The target was an AraC-family transcriptional regulator from Burkholderia, possibly a single domain of it, with the sequence: MQLGISRRTVQYAFNDTLNLNPIAYLRAVRLNHVRRELRLGGPVTSAATKWGFWHLSSFAQDYRAMFGELPSATARRYAHREA

The starting design was an 88-residue minibinder with the sequence: HESREENRAEVIRVLHAAAEALGGSEEEVEAAIREVKSVKNPKIRRLVILLLKFMVEEEIEDEPDAEHLKLFLKLLEEAEREVEEELQ

Here is the predicted structure of the unmutated complex.
């Protein structure tokens, strides 16, 4: 049976009922997890794909928008951790 | 009259668990499903399930071999059937 409920409709219902943008919130949580892994010395591509970011240019833009630097810059800052 | 703040707090816990599941394993997936099922309001629980299904389906399109994501979707579909029966 077709459900007929779109992603946009679900987002509107969350905003109306809970005053919450759940897709944006979940993306922010996932980006924070990626940043945490980069601070521990993890490679950018591995951290991004682990947390569900398969379109790396889009990911990098979202990461920069949230943290003020590209993920490669974070990774370079902490690259010495594996030693 | 339910508290919007209480429902929002429950949903936030689910979203954190779902984020762990996306980057985790079958154990994190099962933990996320337990959090989904703990959402008290069935109308809100249904919204959470539908949101997560859309997101997991997109993630599977990008990584079709992700066994933990296939499990996530399967368990979300089971939870969807249960909540729809509850709402009937």
């Amino acid at each position: 049976m077709q459900l007929g409920i779109s992603r946009r409709t679900v987002q509107y219902a969350f905003n109306d009922t809970l005053n919450l943008n759940p897709i944006a919130y979940l993306r922010a949580v996932r980006l924070n997890h990626v940043r945490r892994e980069l601070r521990l010395g993890g490679p950018v591509t591995s951290a991004a794909t682990k947390w569900g970011f398969w379109h790396l240019s889009s990911f990098a833009q979202d990461y920069r928008a949230m943290f003020g630097e590209l993920p490669s810059a974070t990774a370079r800052r902490y690259a010495h951790r594996e030693a | 009259h339910e508290s919007r703040e209480e429902n929002r707090a429950e949903v936030i816990r689910v979203l954190h668990a779902a984020a762990e599941a996306l980057g985790g394993s079958e154990e994190e997936v099962e933990a996320a499903i337990r959090e989904v099922k703990s959402v008290k309001n069935p109308k809100i629980r249904r919204l959470v399930i539908l949101l997560l299904k859309f997101m997991v389906e997109e993630e599977i399109e990008d990584e079709p071999d992700a066994e933990h994501l296939k499990l996530f979707l399967k368990l979300l579909e089971e939870a969807e059937r249960e909540v729809e029966e509850e709402l009937q």

The site was largely helical. At its centre the target presented a hydrophobic surface that included Val10, Phe14, Leu18, Leu20, Pro22, Tyr25, Leu26 and Val29. Around it lay the target's Arg7, Arg30, His33 and Trp51, and a loop carrying Gly52, Trp54 and His55. The binder covered this surface with its first and third helices and the loop following the third.

The structures were computed rather than measured, so every effect on binding is a prediction. Each variant was compared with its parent, the best design up to that point.

Introducing V48S and F54Y into the binder's third helix left its predicted affinity about the same. Val48 had rested against the target's Phe14, which the smaller, polar serine hardly reached. Tyr54 kept the phenylalanine's contacts with the target's Ser6 and Arg7 and added a hydrogen bond to the backbone of Ile5. The loss and gain may have offset each other, or both may have been minor. The parent was retained.

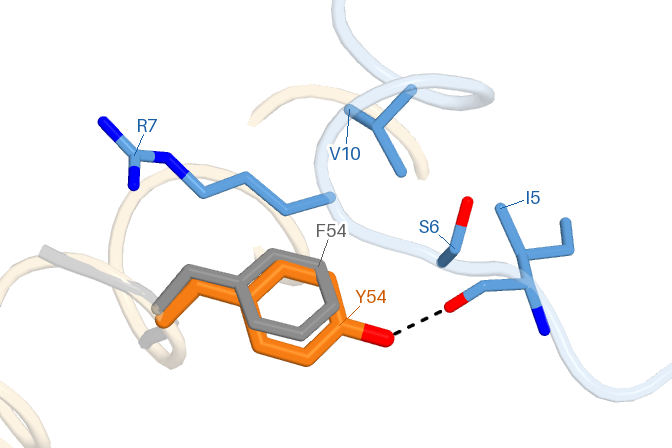
The F54Y change beside the target's Ile5, Ser6, Arg7 and Val10, with the old side chain in gray, the new one in orange and target residues in blue. Each close-up shows one of several predicted models, with close polar atoms joined by dashes; some don't hold up in repeat predictions, and the text doesn't count them.

The modelled outcome of N7Y with L15D, both in the first helix, was a less stable complex. Leu15 had lain against the target's Pro22 and Tyr25. The binder shifted so that Asp15 met the target's Leu26 and formed a salt bridge with Arg30, while Tyr7 leaned on the target's Leu18. In the process, binder Arg4 lost its backbone hydrogen bond to the target's Thr17. A charge on a hydrophobic surface plausibly drove the rearrangement, although the tyrosine may have contributed. Neither change was kept.

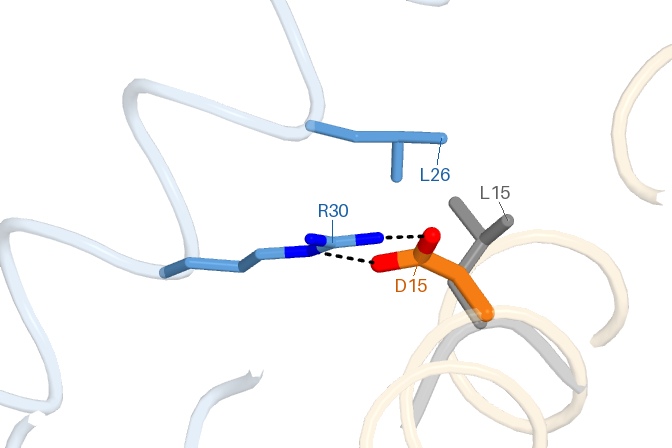
L15D with the target's Leu26 and Arg30, the old binder superimposed on the new pose.

Applied alone, L15H was predicted to be highly detrimental to binding. No reliable placement of the binder emerged, so there were no new contacts to interpret. The polar imidazole was presumably a poor substitute for leucine against the target's Pro22 and Tyr25, and the variant was discarded.

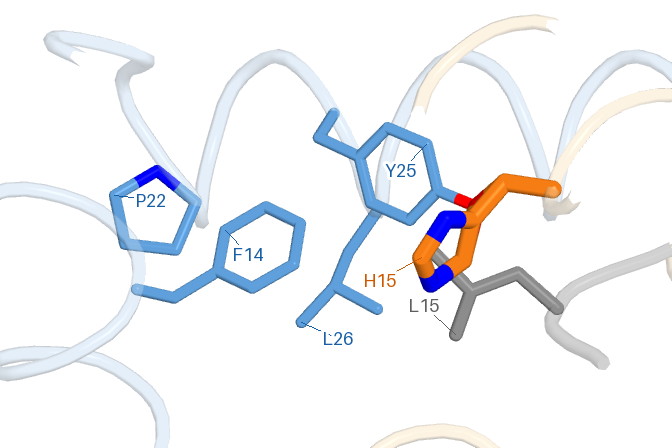
L15H with the target's Phe14, Pro22, Tyr25 and Leu26.

With the parent as the baseline, L47I and E59Q in the third helix lowered the computed affinity. Ile47 touched the target's Ala13 and Phe14, as leucine had. Gln59 lacked the glutamate's salt bridge to the target's Arg30 and only grazed Gly52, and binder Val11 and Leu22 lost contact with the target's Leu20 and Arg30, respectively. Either the missing charge or isoleucine's branching near the backbone could have been responsible. The pair was dropped.

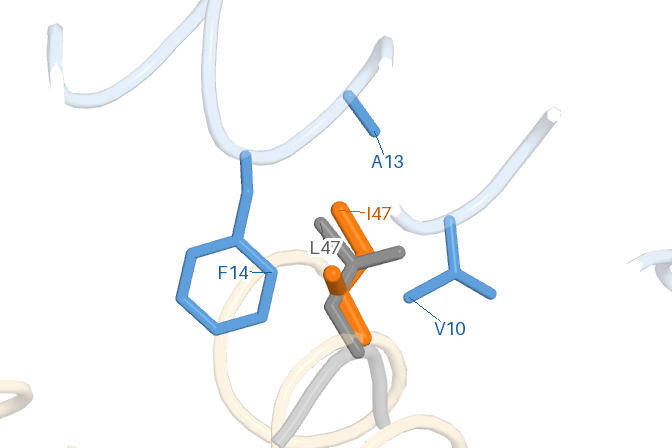
L47I with the target's Val10, Ala13 and Phe14.

Introducing I44V and E59F made little difference to the predicted affinity. Ile44, in the third helix, had covered the target's Thr17 and Leu18, whereas the shorter valine just brushed Leu18. Phe59 exchanged the salt bridge for packing against the target's Arg30, Trp51 and Gly52. The ion pair therefore seemed replaceable, at least by a ring able to cover nearby surface. The parent stayed in place.

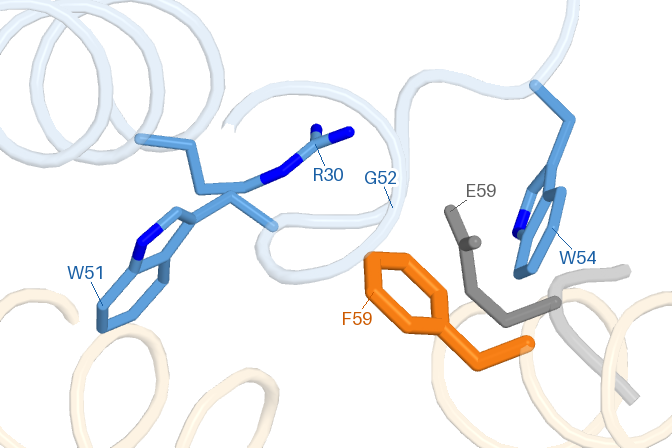
E59F with the target's Arg30, Trp51, Gly52 and Trp54.

Together, E20S and F54L left the modelled complex about as stable as before. Glu20, in the first helix, had been hydrogen-bonded to the target's His33; serine gave up that bond and touched Trp51 instead. Leu54 stayed against the target's Arg7 but no longer reached Ser6. Neither the hydrogen bond nor the aromatic ring appeared essential, but the changes offered no advantage and were not adopted.

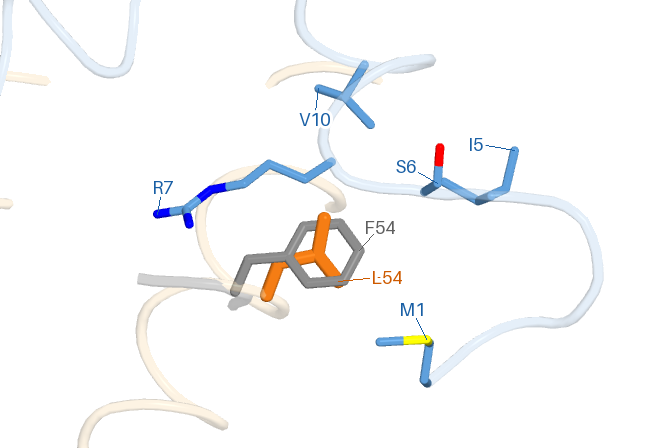
F54L with the target's Met1, Ile5, Ser6, Arg7 and Val10.

The combination of A19P and L47E was predicted to be very damaging to binding, and the binder could not be placed with any certainty. In the parent, Ala19 sat against the target's Val29, and Leu47 against Ala13 and Phe14. Proline tends to disrupt a helix, and glutamate would bring a charge to a nonpolar patch, so either could have sufficed. Both were rejected.

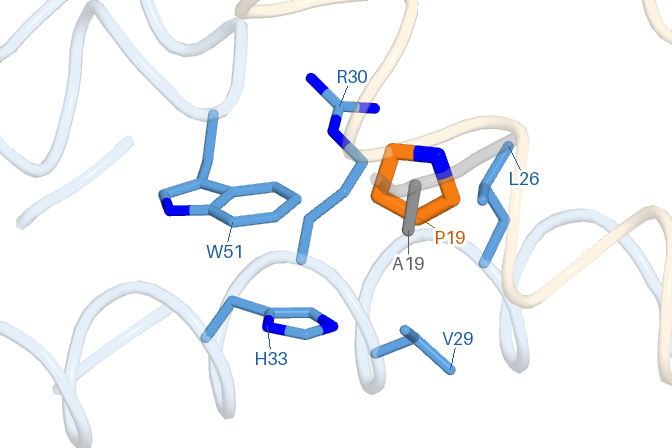
A19P with the target's Leu26, Val29, Arg30, His33 and Trp51.

Relative to the parent, V11A with E59Q greatly raised the predicted affinity. Val11, in the first helix, had touched the target's Phe14, Leu18 and Leu20, while alanine touched only Phe14. Gln59 lay against the target's Gly52 without the salt bridge to Arg30. Elsewhere, binder Leu15 extended its packing to the target's Phe14 and Leu26, binder Glu63 gained a hydrogen bond to the target's Trp54, and binder His16 left the target's Tyr25.

A smaller residue at position 11 may have let the helix settle more favourably around Leu15. However, E59Q had also appeared in an unfavourable pair and neither change was tested alone, so the gain belonged to the combination. This variant became the parent.

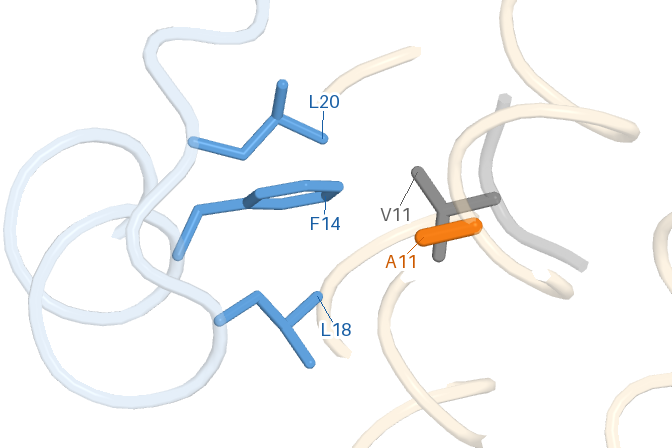
V11A with the target's Phe14, Leu18 and Leu20.

Introducing E63N into the loop after the third helix increased the predicted affinity. Asparagine remained against the target's Trp54 but lost the glutamate's hydrogen bond to it, so the contacts did not explain the gain. Removing a negative charge from an acidic stretch of the binder may have helped. The change was carried forward.

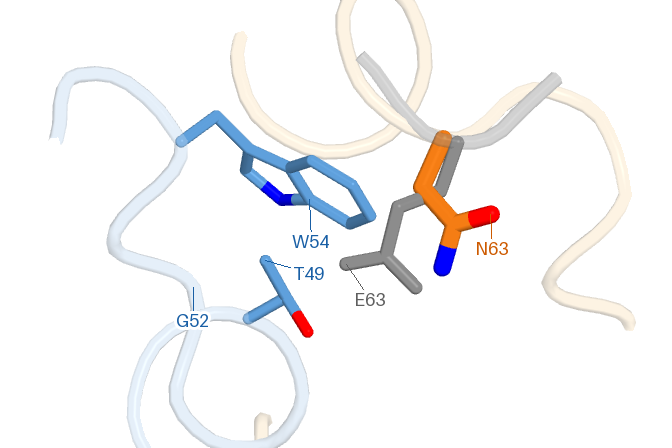
E63N with the target's Thr49, Gly52 and Trp54.

The computed effect of L22V with E80H was to stabilize the complex. Near the end of the first helix, Val22 kept the leucine's contact with the target's Arg30 and added Trp51, while binder Arg8 gained a hydrogen bond to the backbone of the target's Asn19. Position 80, in the fourth helix, made no consistent contact with the target before or after. A better fit of the compact valine was the more direct explanation, but an indirect effect of His80 could not be excluded. Both changes entered the parent.

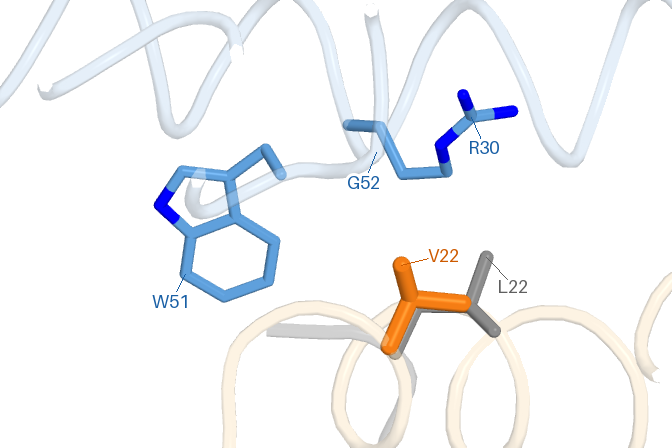
L22V with the target's Arg30, Trp51 and Gly52.

Applied to this new parent, G23Q was predicted to harm binding severely. Gly23, at the end of the first helix, had only skimmed the target's Lys50 and Trp51. Glutamine lay against Trp51, but neighbouring Val22 lost both of its target contacts, and binder Ile12 parted from the target's Leu20. The added side chain may have pushed the helix away or disturbed a backbone shape that glycine accommodates easily. Glycine was retained.

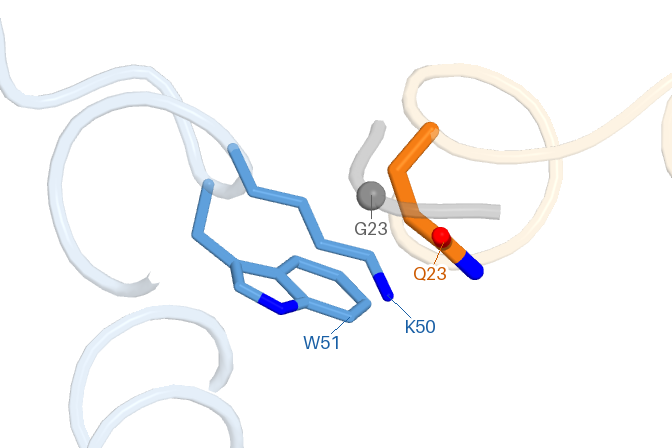
G23Q with the target's Lys50 and Trp51.

Against the same baseline, A19I and E20Y sharply lowered the modelled affinity. Ala19 had fitted against the target's Leu26 and Val29, and isoleucine reached Arg30 and Trp51 as well. Tyr20 lay against the target's His33 and Trp51 without the glutamate's hydrogen bond. Despite these added contacts, binder Leu15 lost the target's Phe14 and Pro22, suggesting that bulk at one end of the helix had levered its middle off the hydrophobic centre. The pair was rejected.

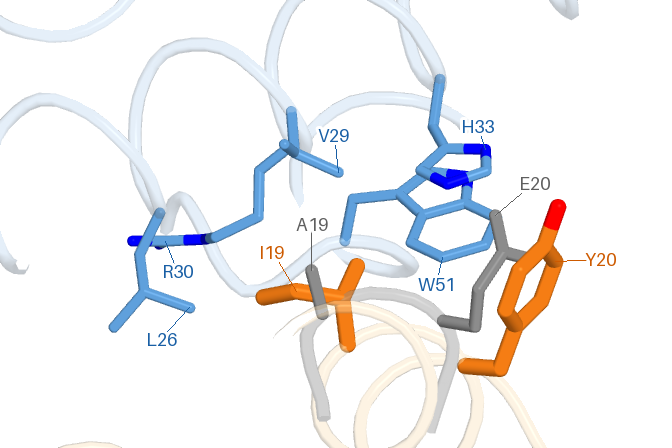
A19I and E20Y with the target's Leu26, Val29, Arg30, His33 and Trp51.

Introducing A19F and E20M greatly decreased the predicted affinity. Phe19 touched only the target's Val29, and Met20 found no lasting partner in place of His33. Further along the helix, binder Arg4, Ala11 and Leu15 lost their links to the target's Thr17, Phe14 and Leu26, respectively. Crowding at position 19 was a likely cause, though it could not be separated from the methionine's effect. The parent was unchanged.

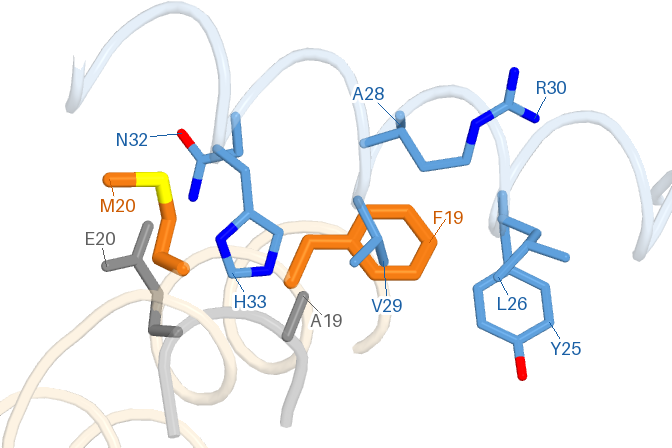
A19F and E20M with the target's Tyr25, Leu26, Ala28, Val29, Arg30, Asn32 and His33.

The predicted result of L15V was a destabilized complex. Leucine had spanned the target's Phe14, Pro22, Tyr25 and Leu26, whereas valine reached only Tyr25 and Leu26. A renewed hydrogen bond from binder His16 to the target's Tyr25 did not make up the difference. Taken with the aspartate and histidine variants, this suggested that position 15 needed leucine's reach as well as its nonpolar character. Leucine was kept.

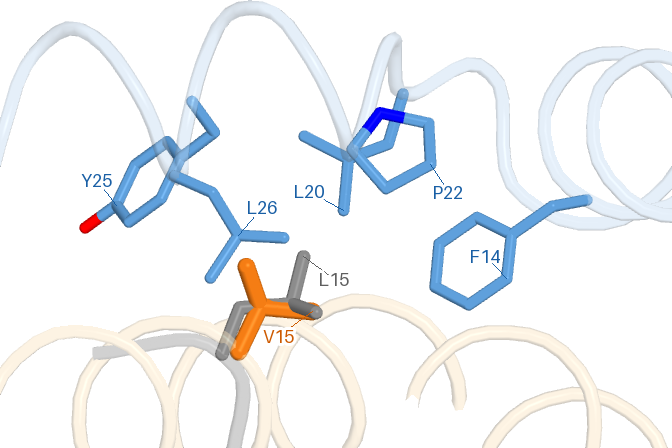
L15V with the target's Phe14, Leu20, Pro22, Tyr25 and Leu26.

On its own, A19D was predicted to be strongly unfavourable for binding. Aspartate formed a salt bridge with the target's Arg30 and a hydrogen bond to His33, but abandoned the alanine's packing on Leu26 and Val29. Binder Glu20 lost its own bond to the target's His33, and binder Ile12 and Leu15 lost the target's Leu20 and Phe14. As in the isoleucine and phenylalanine variants, a larger residue here seemed to unseat the helix, and the new polar contacts did not compensate. Alanine remained.

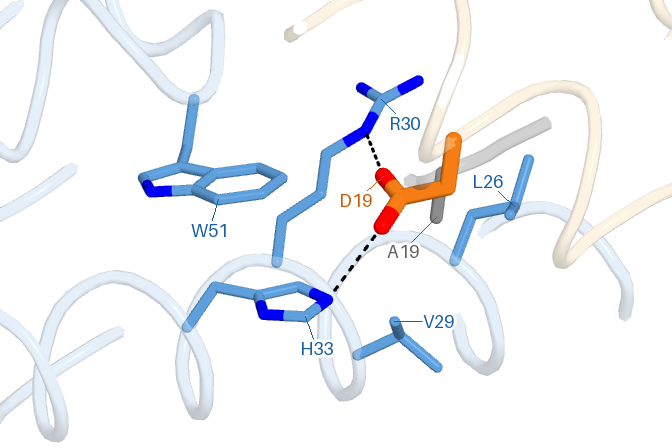
A19D with the target's Leu26, Val29, Arg30, His33 and Trp51.

With the parent as the reference, R4V kept the computed affinity near baseline. Arg4, near the start of the first helix, had donated a hydrogen bond to the backbone of the target's Thr17, a residue that valine scarcely touched. That peripheral bond probably contributed little, as is common where water competes for the same groups. The change was not taken up.

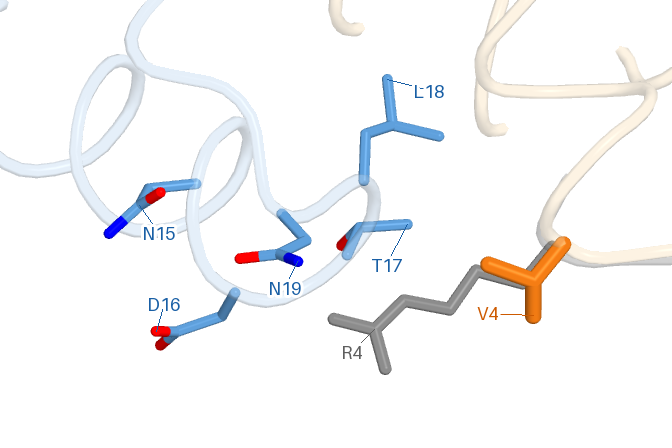
R4V with the target's Asn15, Asp16, Thr17, Leu18 and Asn19.

Introducing L51I into the third helix left the predicted affinity essentially unchanged. Isoleucine preserved the leucine's contacts with the target's Val10, Phe14 and Pro22 and added Gln11. Binder Leu52 and Met55 gained contact with the target's Leu26, while binder Ala11 and Ile12 lost the target's Phe14 and Leu20. The patch apparently accepted either aliphatic shape, and the parent was retained.

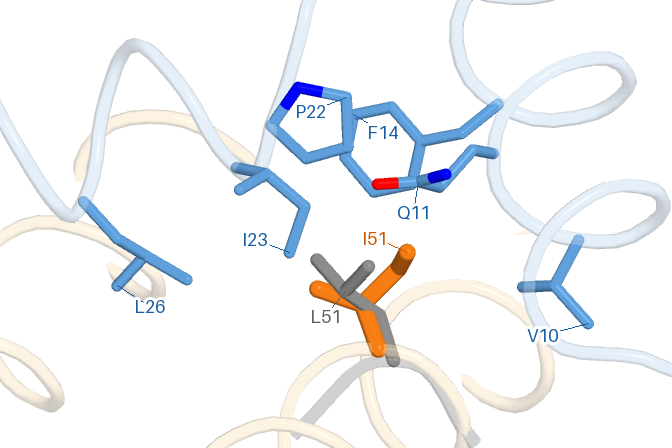
L51I with the target's Val10, Gln11, Phe14, Pro22, Ile23 and Leu26.

Made alone, I44V had no clear effect on the modelled stability of the complex. Valine largely withdrew from the target's Leu18, while binder Leu47 picked up the target's Thr17. Consistent with the earlier variant containing this change, isoleucine's extra methyl group seemed to matter little at this edge. The parent again stood.

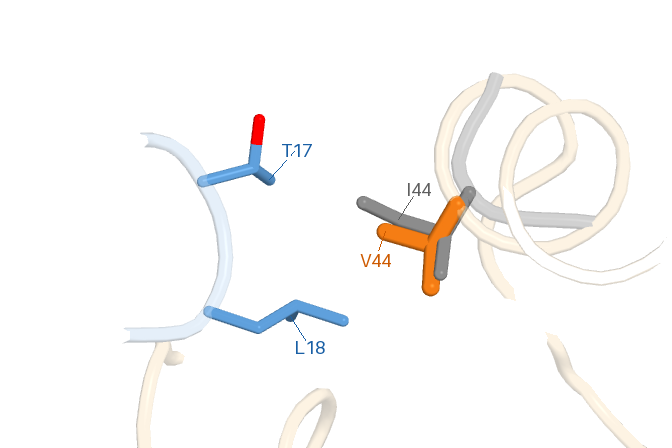
I44V with the target's Thr17 and Leu18.

Applied together, E20I and K53F were predicted to be roughly neutral for binding. Ile20 lost the hydrogen bond to the target's His33 and made only glancing contact with it and Trp51. In the third helix, Lys53 had barely reached the target's Gln2, whereas phenylalanine lay against Met1 and Leu3. Binder Glu77 and His80 also met the target's Met1. Extending the interface onto this possibly mobile terminus brought no net gain, and the pair was not kept.

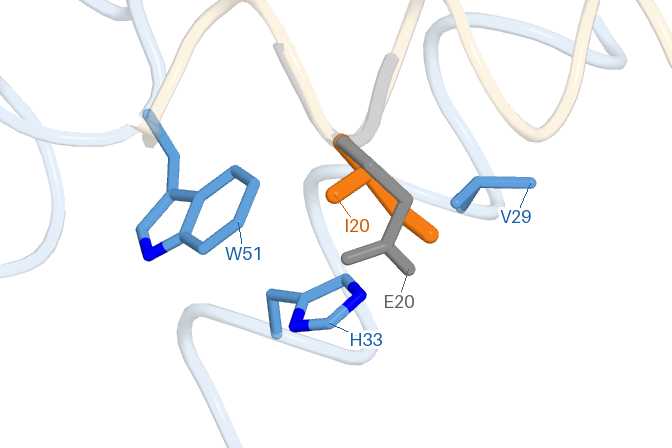
E20I with the target's Val29, His33 and Trp51.

The best design overall carried V11A, L22V, E59Q, E63N and E80H. Its interface was modelled with confidence, and it was predicted to bind far better than the starting design. Its sequence was: HESREENRAEAIRVLHAAAEAVGGSEEEVEAAIREVKSVKNPKIRRLVILLLKFMVEEQIEDNPDAEHLKLFLKLLEEAHREVEEELQ

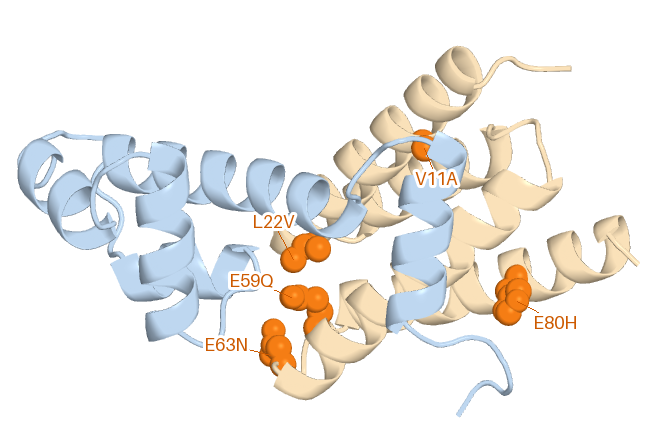
The final complex, with the target in pale blue, the binder in pale orange and the side chains that differ from the starting design as orange spheres.

Overall, the predictions favoured a closely seated first helix. Leucine at binder position 15 spanned the target's Phe14, Pro22, Tyr25 and Leu26, with alanine at 19 against Leu26 and Val29 and glycine at 23 beside Trp51. Alanine at 11 and valine at 22 suited the same picture, although each arrived with a second change. On the third helix, Leu47 and an aliphatic residue at 51 covered the target's Val10 and Phe14. Neutral amides at binder positions 59 and 63 lay along the target's Gly52 and Trp54, with only the asparagine's benefit shown in isolation.

Binder positions 4 and 44 tolerated substitution, as did 20, 48, 53 and 54 in certain pairs, and an extra hydrogen bond or salt bridge was no guarantee of better predicted binding. The predictions argued most clearly against shortening Leu15 or making it polar, adding bulk or charge at position 19, and placing a long side chain at 23. What they favoured for this target was nonpolar packing across its centre, flanked by residues small enough to let that packing close.